# Design review of an antibody Fv against Bacteroidales ClpS

The target is ClpS from Bacteroidales, an adaptor protein of the Clp protease system. The binding site is mostly helical and mixes acidic side chains with aromatic and aliphatic ones.

Target sequence: MSNHYFDKPDKGSNLEEKKEKTHSLILYNDDHNEYDFVIECLIDICNHAKCQAEQCTLIAHHNGKCDVKKGDLKTLDEMRNDLIIKGLNAEIVNNN

Starting Fv: VH: QVQLQESGPGLVAPSQSLSITCTVSGFSLTRSTVNWVRQPPGKGLEWLGMIRSFGRISYNSALKSRLSISKDNSKSQVFLKMNSLHTDDTARYYCARSRAGAPGYWGQGTTVTVSS VL: DIVLTQSPASLSASVGETVTITCRASGNIGIELAWYQQKQGKSPQLLVYYAAYLADGVPSRFSGSGSGTQYSLKINSLQPDDFGSYYCQHYDSSPYTFGGGTKLEIK

Structure prediction before any mutation:
């Protein structure tokens, strides 16, 4: 019978119900923001626990970047925009 | 260049209140955490509390009932108030901007003597 | 509250020697430990953060190590400018307590 994209989830969202985890939010190192500020942003914007935010900040500083959150594109885009407003460098990558 | 400068009353009577102002330059309080630390004469360091970029405050639990930390971002000032002073509160008081989670950029400190 | 116990409380050493100062935490603080140098009459200066990373401008003869509850600050080839007091501090949970300090004196 008929097959409506508007009536059904798209193909990219049907893998194991992991459509919310098809993407990663990547924080990139910068030399302008202090660790404390980056840590506070990750806690407030990305809902990190303190230890998680500290680890991600340290990884980004020493390794150049850190995957700070996995999820669906819409949720991560809101987080990315909030991070950018705070002056941080963040991008979303497709894990597929 | 990052600078912090504490300004306080010098001498205060017991049971009164202490107010110290930390004036900062070279960075924005909207993007930094500032700590308060004190050091009694000839003794070690005691962390009092901090105020973070977004305004959240953490206090040393032993002193929390007597402490108040606030800031004015537009004036680049952080404030410490301590009530019900004792002679044991005699110390050099520092403000310090956090660096990697720890107090990393320190002011010169201001000495407060609590004496009748 | 986490108590930090520094050893030794005081230490005499000569220029050129290598010294190690220790800090023991009463509970697990992971890597959330800093080291400070304080010269007489001056403010503390951050040396090491997250147990092992040198703050900007700190000479490479300083090194920090440890995790969990045991931490060390090592100073290789002591210089005249290295004499003073050293403090550890944790920032795992409030309060961010300091160790009692170690006074490093010239022999």
């Amino acid at each position: 019978m008929s097959n409506h994209y508007f009536d059904k989830p798209d193909k990219g969202s049907n893998l194991e119900e992991k459509k919310e985890k098809t993407h990663s939010l990547i924080l990139y190192n910068d030399d302008h923001n202090e660790y404390d500020f980056v840590i506070e942003c990750l806690i407030d914007i990305c809902n990190h626990a303190k230890c998680q935010a500290e680890q991600c900040t340290l990884i980004a500083h020493h390794n150049g970047k850190c995957d700070v959150k996995k999820g669906d594109l819409k949720t991560l885009d809101e987080m990315r925009n909030d991070l950018i407003i705070k002056g941080l460098n963040a991008e979303i990558v497709n894990n597929n | 260049q990052v600078q912090l400068q504490e300004s306080g009353p010098g001498l205060v009577a017991p049971s009164q209140s202490l107010s110290i102002t930390c004036t900062v330059s070279g960075f924005s309080l909207t993007r930094s955490t500032v700590n308060w630390v004190r050091q009694p004469p000839g003794k070690g360091l005691e962390w009092l509390g901090m105020i973070r970029s977004f305004g959240r405050i953490s206090y040393n639990s032993a002193l929390k009932s007597r402490l108040s930390i606030s800031k004015d971002n537009s004036k680049s000032q952080v404030f410490l108030k301590m009530n019900s002073l004792h002679t044991d509160d005699t110390a050099r008081y520092y403000c310090a901007r956090s660096r990697a989670g720890a107090p990393g950029y320190w002011g010169q400190g201001t000495t407060v003597t609590v004496s009748s | 509250d986490i108590v930090l116990t520094q050893s030794p409380a005081s230490l005499s050493a000569s220029v050129g020697e290598t010294v190690t100062i220790t800090c023991r935490a009463s509970g697990n603080i992971g890597i959330e430990l800093a080291w400070y140098q304080q010269k007489q009459g001056k403010s503390p200066q951050l040396l090491v953060y997250y147990a092992a990373y040198l703050a900007d401008g700190v000479p490479s003869r300083f090194s920090g190590s440890g995790s969990g509850t045991q931490y060390s600050l090592k100073i290789n080839s002591l210089q005249p400018d290295d004499f003073g007091s050293y403090y550890c501090q944790h920032y795992d949970s409030s309060p961010y307590t300091f160790g009692g300090g170690t006074k490093l004196e010239i022999k």

The site runs from the target's loop residues N33 and E34 into a helix bearing Y35, D36, F37, I39, E40, C41, I43 and D44, with K50, E54 and K86 nearby. Binder residues are marked heavy or light and numbered sequentially along each chain, not by an antibody scheme. All structures and binding effects here are computed, and none is measured. Each mutant is built on and compared with the incumbent, the best design up to that point.

Mutant 1. Predicted binding strength for heavy S53Y is lower than for the starting design. The serine, in CDR-H2, lies against target F37 and hydrogen bonds to E40 through both its side chain and its backbone. The tyrosine version cannot be placed reliably on the target, so its contacts are unknown. A large ring may simply not fit where the loop comes so close to the helix. The starting design remains the incumbent.

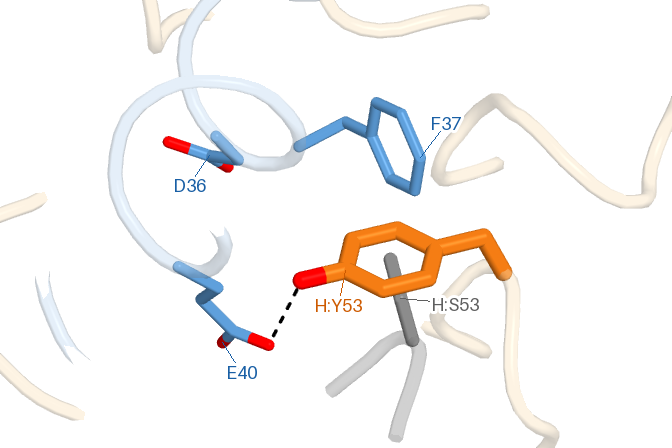
Heavy S53Y is shown with target D36, F37 and E40, with the old side chain in gray, the new one in orange and target residues in blue. Throughout, dashed lines are the polar contacts of just the one model drawn; some don't hold up in repeat predictions, and the text doesn't count them.

Mutant 2. In terms of predicted binding, heavy A100Y is an improvement over the incumbent. Both side chains rest against target Y35 from CDR-H3, but a ring offers much more surface than a methyl group, which plausibly explains the gain. The improvement comes even though heavy S53 and F54 lose their backbone hydrogen bonds to target E40 and heavy S98 eases away from target D36. Heavy A100Y is carried forward.

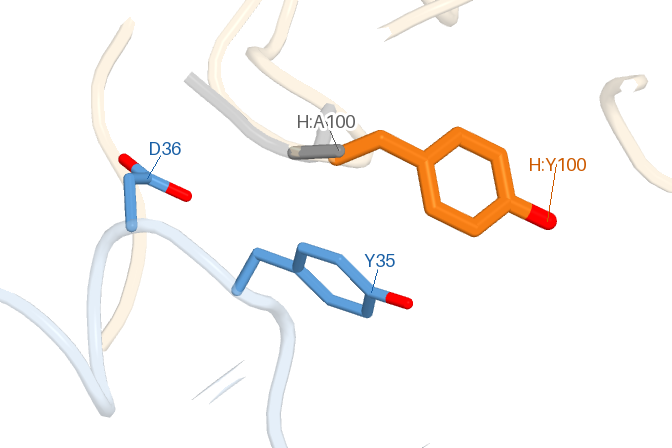
Heavy A100Y is shown with target Y35 and D36.

Mutant 3. With heavy F54H present, the binder's hold on the target is expected to loosen greatly. In the incumbent, this CDR-H2 phenylalanine lies against target F37 and E40. With histidine, no dependable bound arrangement emerges. One inference is that a smaller, more polar ring is a poor partner for the nonpolar surface around target F37. The phenylalanine stays.

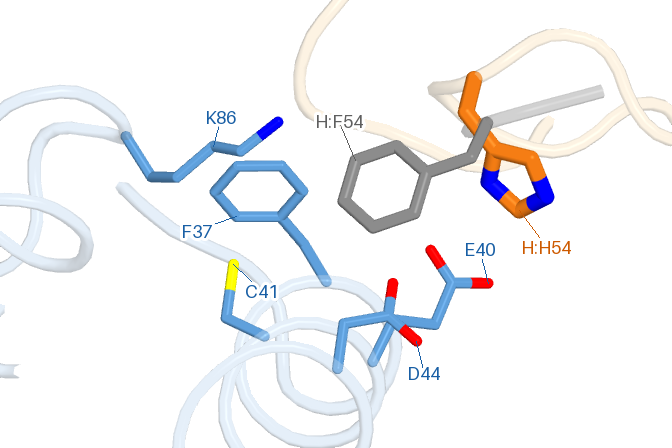
Heavy F54H is shown among target F37, E40, C41, D44 and K86.

Mutant 4. After light E32V, the binder is predicted to bind about as before. The CDR-L1 glutamate has mixed surroundings: it forms a salt bridge with target K50 but also presses against the like-charged target E54. Valine only grazes E54. Removing an attraction and a repulsion together may leave little net change, and the mutation is not kept.

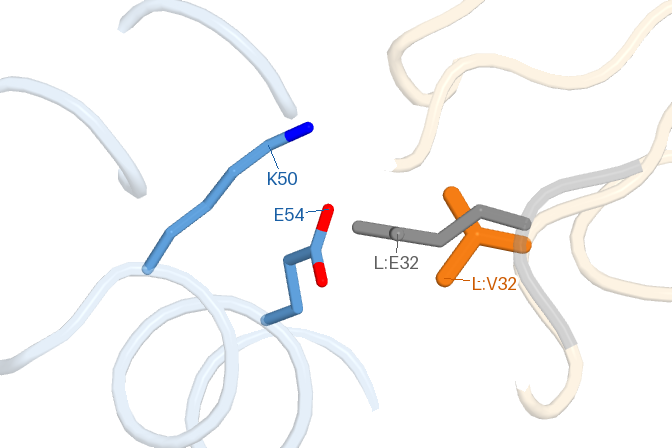
Light E32V is shown beside target K50 and E54.

Mutant 5. The modelled interaction made by heavy F54M + heavy G101M + light Y53F keeps roughly the strength of the incumbent. Heavy M54 still meets target F37 but gives up the phenylalanine's contact with E40. Heavy M101 settles against target Y35, D36 and I39, where glycine only brushes Y35 and D36. Light F53 touches target L58 and H62 just as the tyrosine does. A gain at heavy 101 could be offsetting a loss at heavy 54, though this mutant cannot separate the effects. The incumbent is unchanged.

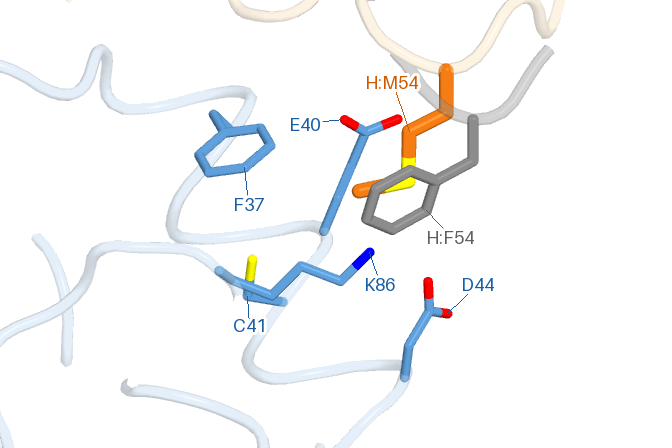
Heavy F54M is shown among target F37, E40, C41, D44 and K86.

Mutant 6. For heavy R52W + heavy G101M + light Y53F, the predicted affinity improves. Heavy W52 keeps the arginine's contact with target E40 and extends to I43. Heavy M101 lies across target D36, I39 and E54, with a backbone hydrogen bond to D36. Light F53 retains target H62 but leaves L58. Elsewhere, heavy S53 and F54 regain their backbone bonds to target E40, and heavy F54 reaches target C41. Heavy T33 loses a hydrogen bond to target D36, while light E32 and Y49 no longer rest on target E54 and Y35, respectively. Better coverage of the helix's isoleucines is a plausible source of the gain, but no single mutation can be credited. All three are carried forward.

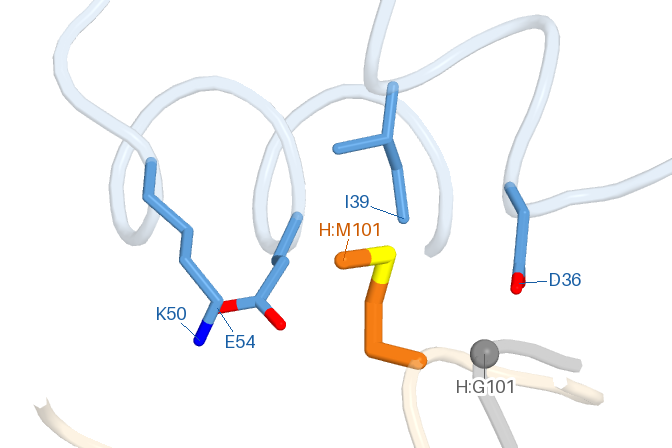
Heavy G101M is shown with target D36, I39, K50 and E54.

Mutant 7. Computed binding strength for heavy F54T is lower than for the incumbent. The phenylalanine now spans target F37, E40, C41, D44 and K86. Threonine keeps the backbone bond to E40 and adds a side-chain hydrogen bond to it, but leaves the rest of that patch. Heavy R99 also loses a salt bridge to target E34. The added polar bond apparently cannot replace broad packing by the ring, and the mutation is dropped.

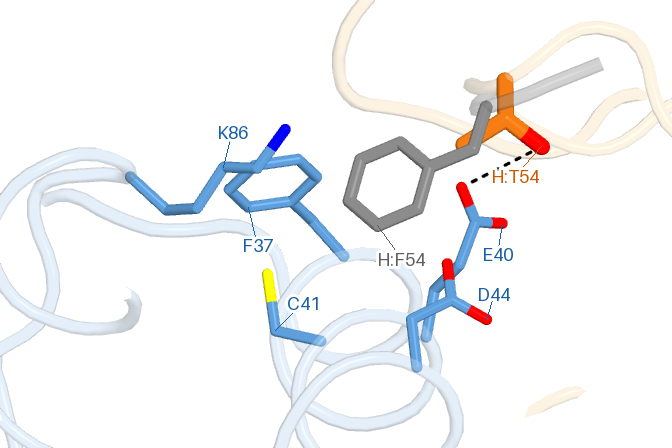
Heavy F54T is shown among target F37, E40, C41, D44 and K86.

Mutant 8. In terms of predicted binding, heavy S98R + heavy Y100F + light Y91S is a step backward. Heavy R98 forms a salt bridge with target D36, which the serine hardly reaches. Heavy F100 preserves the contact with target Y35 and the backbone bond to D36, and light S91 preserves the backbone bond to target K50. Heavy T33 gains a hydrogen bond to target E40 and heavy S53 meets target F37, while heavy M101 stops packing against target D36. These largely favorable contacts do not explain the decline or single out a cause. None of the mutations is kept.

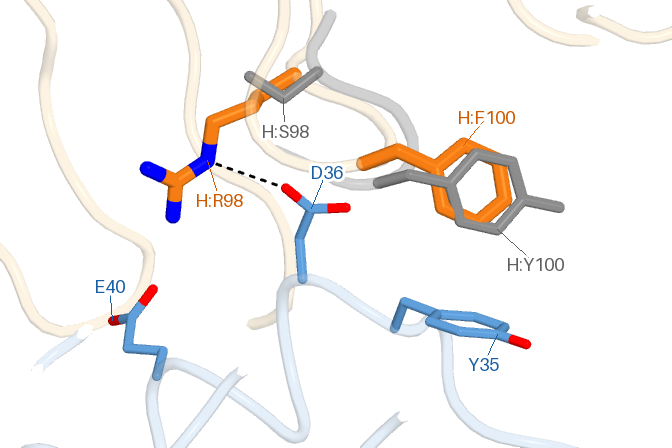
Heavy Y100F and heavy S98R are shown with target Y35, D36 and E40.

Mutant 9. With heavy Y100S in place, the binder's hold is predicted to loosen. Serine still touches target Y35, but the backbone bonds from heavy 100 and heavy M101 to target D36 both disappear, and heavy T33 bonds to D36 instead. The tyrosine ring may both cover Y35 and help seat CDR-H3 against the helix. The incumbent stands.

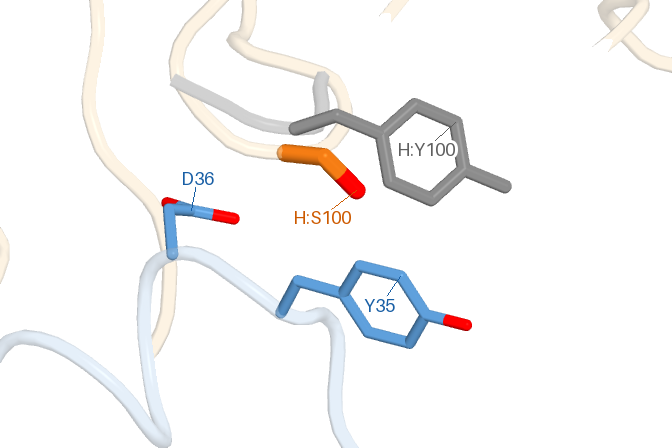
Heavy Y100S is shown beside target Y35 and D36.

Mutant 10. After heavy M101V, the binder is expected to bind more loosely. Methionine lies along target D36, I39 and E54, whereas the short, branched valine only skims these residues and Y35, and lacks the backbone bond to D36. Other contacts go too: heavy W52 with target I43, heavy F54 with target C41, and the backbone bond from heavy Y100 to target D36. Methionine's reach and flexibility seem to help both heavy loops sit closely, and it is retained.

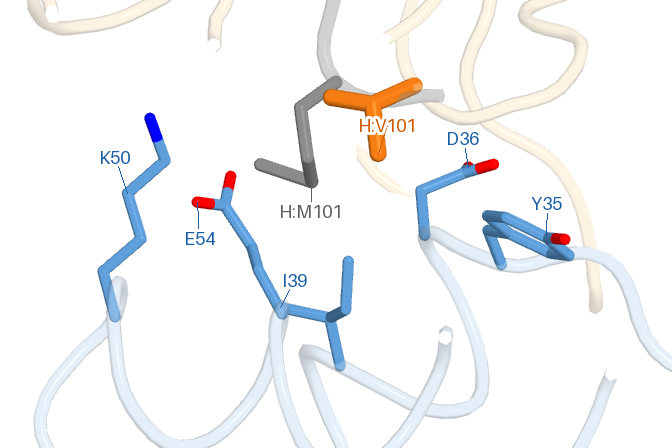
Heavy M101V is shown among target Y35, D36, I39, K50 and E54.

Mutant 11. The modelled interaction made by heavy Y100I loses strength against the incumbent. Isoleucine keeps both the contact with target Y35 and the backbone bond to D36, although heavy R99 loses its salt bridge to target E34. The local contacts say little about why it fares worse. Taken with the alanine and serine results, it suggests that target Y35 prefers a broad, flat partner. Tyrosine stays.

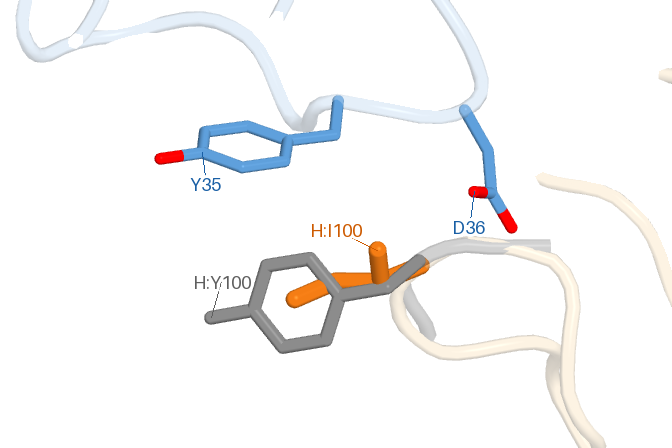
Heavy Y100I is shown beside target Y35 and D36.

Mutant 12. For heavy R97V, the predicted affinity declines. This CDR-H3 arginine lies against target E34 and forms a salt bridge with it, while valine makes no lasting contact with the target. The acidic loop residue probably needs a partner with both length and positive charge, and valine has neither. The arginine is kept.

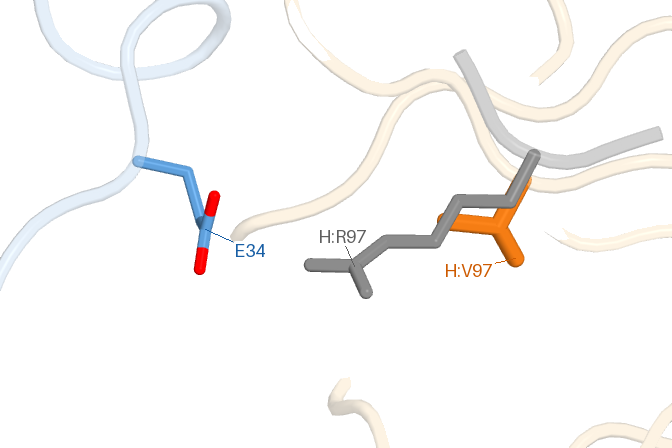
Heavy R97V is shown with target E34.

Mutant 13. Predicted binding strength for heavy F54V + heavy Y100H + light E32G is far lower than for the incumbent. The mutations replace the ring on the target F37 patch, alter the ring on target Y35 and remove the charge that pairs with target K50. The resulting complex is too uncertain for new contacts to be read. Losses at heavy 54 and 100 would agree with the earlier single mutants, but each mutation's share is unknown. All three are discarded.

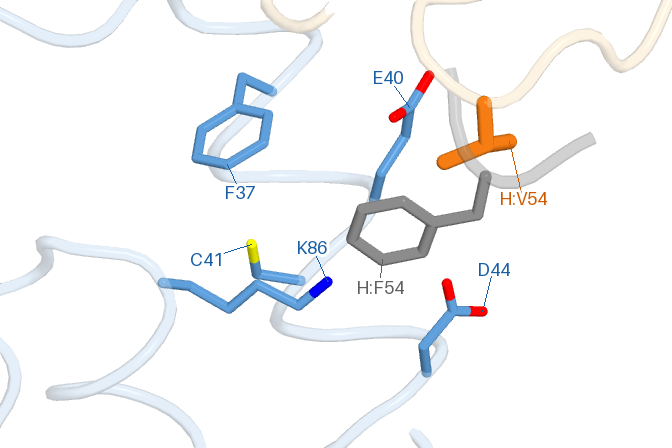
Heavy F54V is shown among target F37, E40, C41, D44 and K86.

Mutant 14. In terms of computed binding, heavy S53G is an improvement over the incumbent. Glycine keeps the backbone bond to target E40 and gives up the serine's side-chain bond. Heavy R31 also loses its hydrogen bond to the backbone of target K86, so the contacts alone do not account for the gain. Glycine may let CDR-H2 turn more easily close to the helix, a reading consistent with the poor result for tyrosine here. Heavy S53G is carried forward.

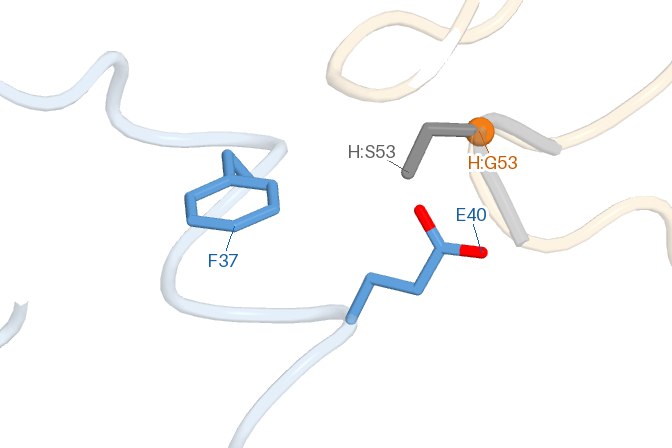
Heavy S53G is shown with target F37 and E40.

Mutant 15. With light D92W present, the binder's hold is expected to loosen. Aspartate and tryptophan each make only glancing contact with target K50 from CDR-L3, leaving the cause unclear. The mutation may forfeit a longer-range attraction to the lysine while giving the large ring little to rest on. The aspartate stays.

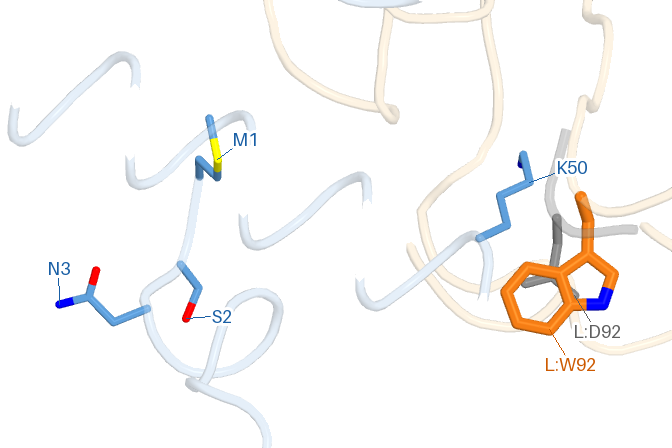
Light D92W is shown with target M1, S2, N3 and K50.

Mutant 16. After heavy T33I, the binder is predicted to bind more tightly. In the incumbent, this CDR-H1 threonine has no persistent target contact, while isoleucine rests against target D36. It keeps the threonine's branched shape and adds nonpolar bulk, which probably fills space beside the aspartate. Heavy T33I is carried forward.

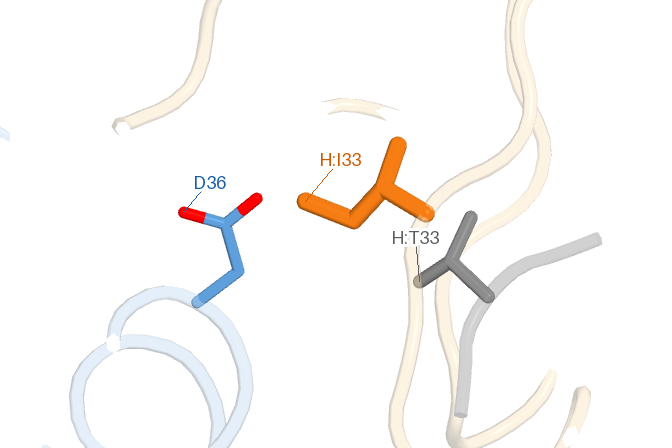
Heavy T33I is shown beside target D36.

The best design overall is mutant 16, which carries heavy T33I + heavy R52W + heavy S53G + heavy A100Y + heavy G101M + light Y53F. It is predicted to bind far better than the starting Fv, and its interface is modelled with confidence.

Final Fv: VH: QVQLQESGPGLVAPSQSLSITCTVSGFSLTRSIVNWVRQPPGKGLEWLGMIWGFGRISYNSALKSRLSISKDNSKSQVFLKMNSLHTDDTARYYCARSRYMAPGYWGQGTTVTVSS VL: DIVLTQSPASLSASVGETVTITCRASGNIGIELAWYQQKQGKSPQLLVYYAAFLADGVPSRFSGSGSGTQYSLKINSLQPDDFGSYYCQHYDSSPYTFGGGTKLEIK

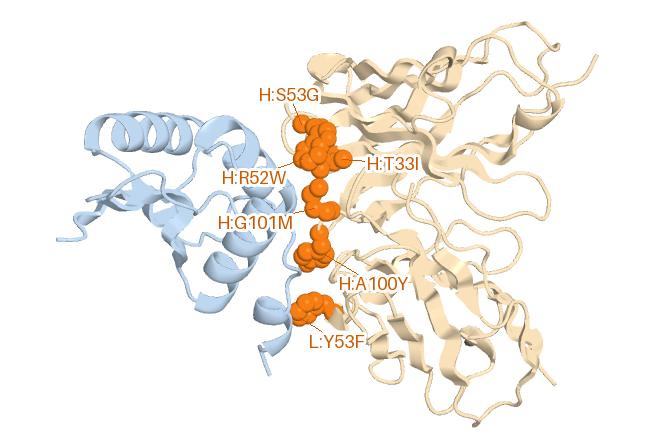
The whole final complex is shown with the target in pale blue, the binder in pale orange and the side chains that differ from the start as orange spheres.

The predictions favor a binder that covers this acidic helix with large, mostly nonpolar side chains and bonds to target D36 and E40 through its backbone. The clearest preferences are phenylalanine at heavy 54 for the patch around target F37, tyrosine at heavy 100 against target Y35, and a long, flexible methionine at heavy 101 across target D36, I39, K50 and E54. Glycine is favored at heavy 53, isoleucine at heavy 33, and arginine at heavy 97 for its salt bridge to target E34. Heavy W52, on target E40 and I43, belongs to the favored combination, although neither it nor light F53 is tested alone. Around this core, heavy R31 meets target N33 and F37, light E32 and Y91 engage target K50, and light Y50 meets target Y35 and E54.

The predictions argue against smaller side chains at heavy 54, 100 and 101, against losing the arginine at heavy 97, and against bulky rings at heavy 53 or light 92. They also caution against valuing a mutation for a new hydrogen bond or salt bridge alone, since close fit along the helix appears to matter more.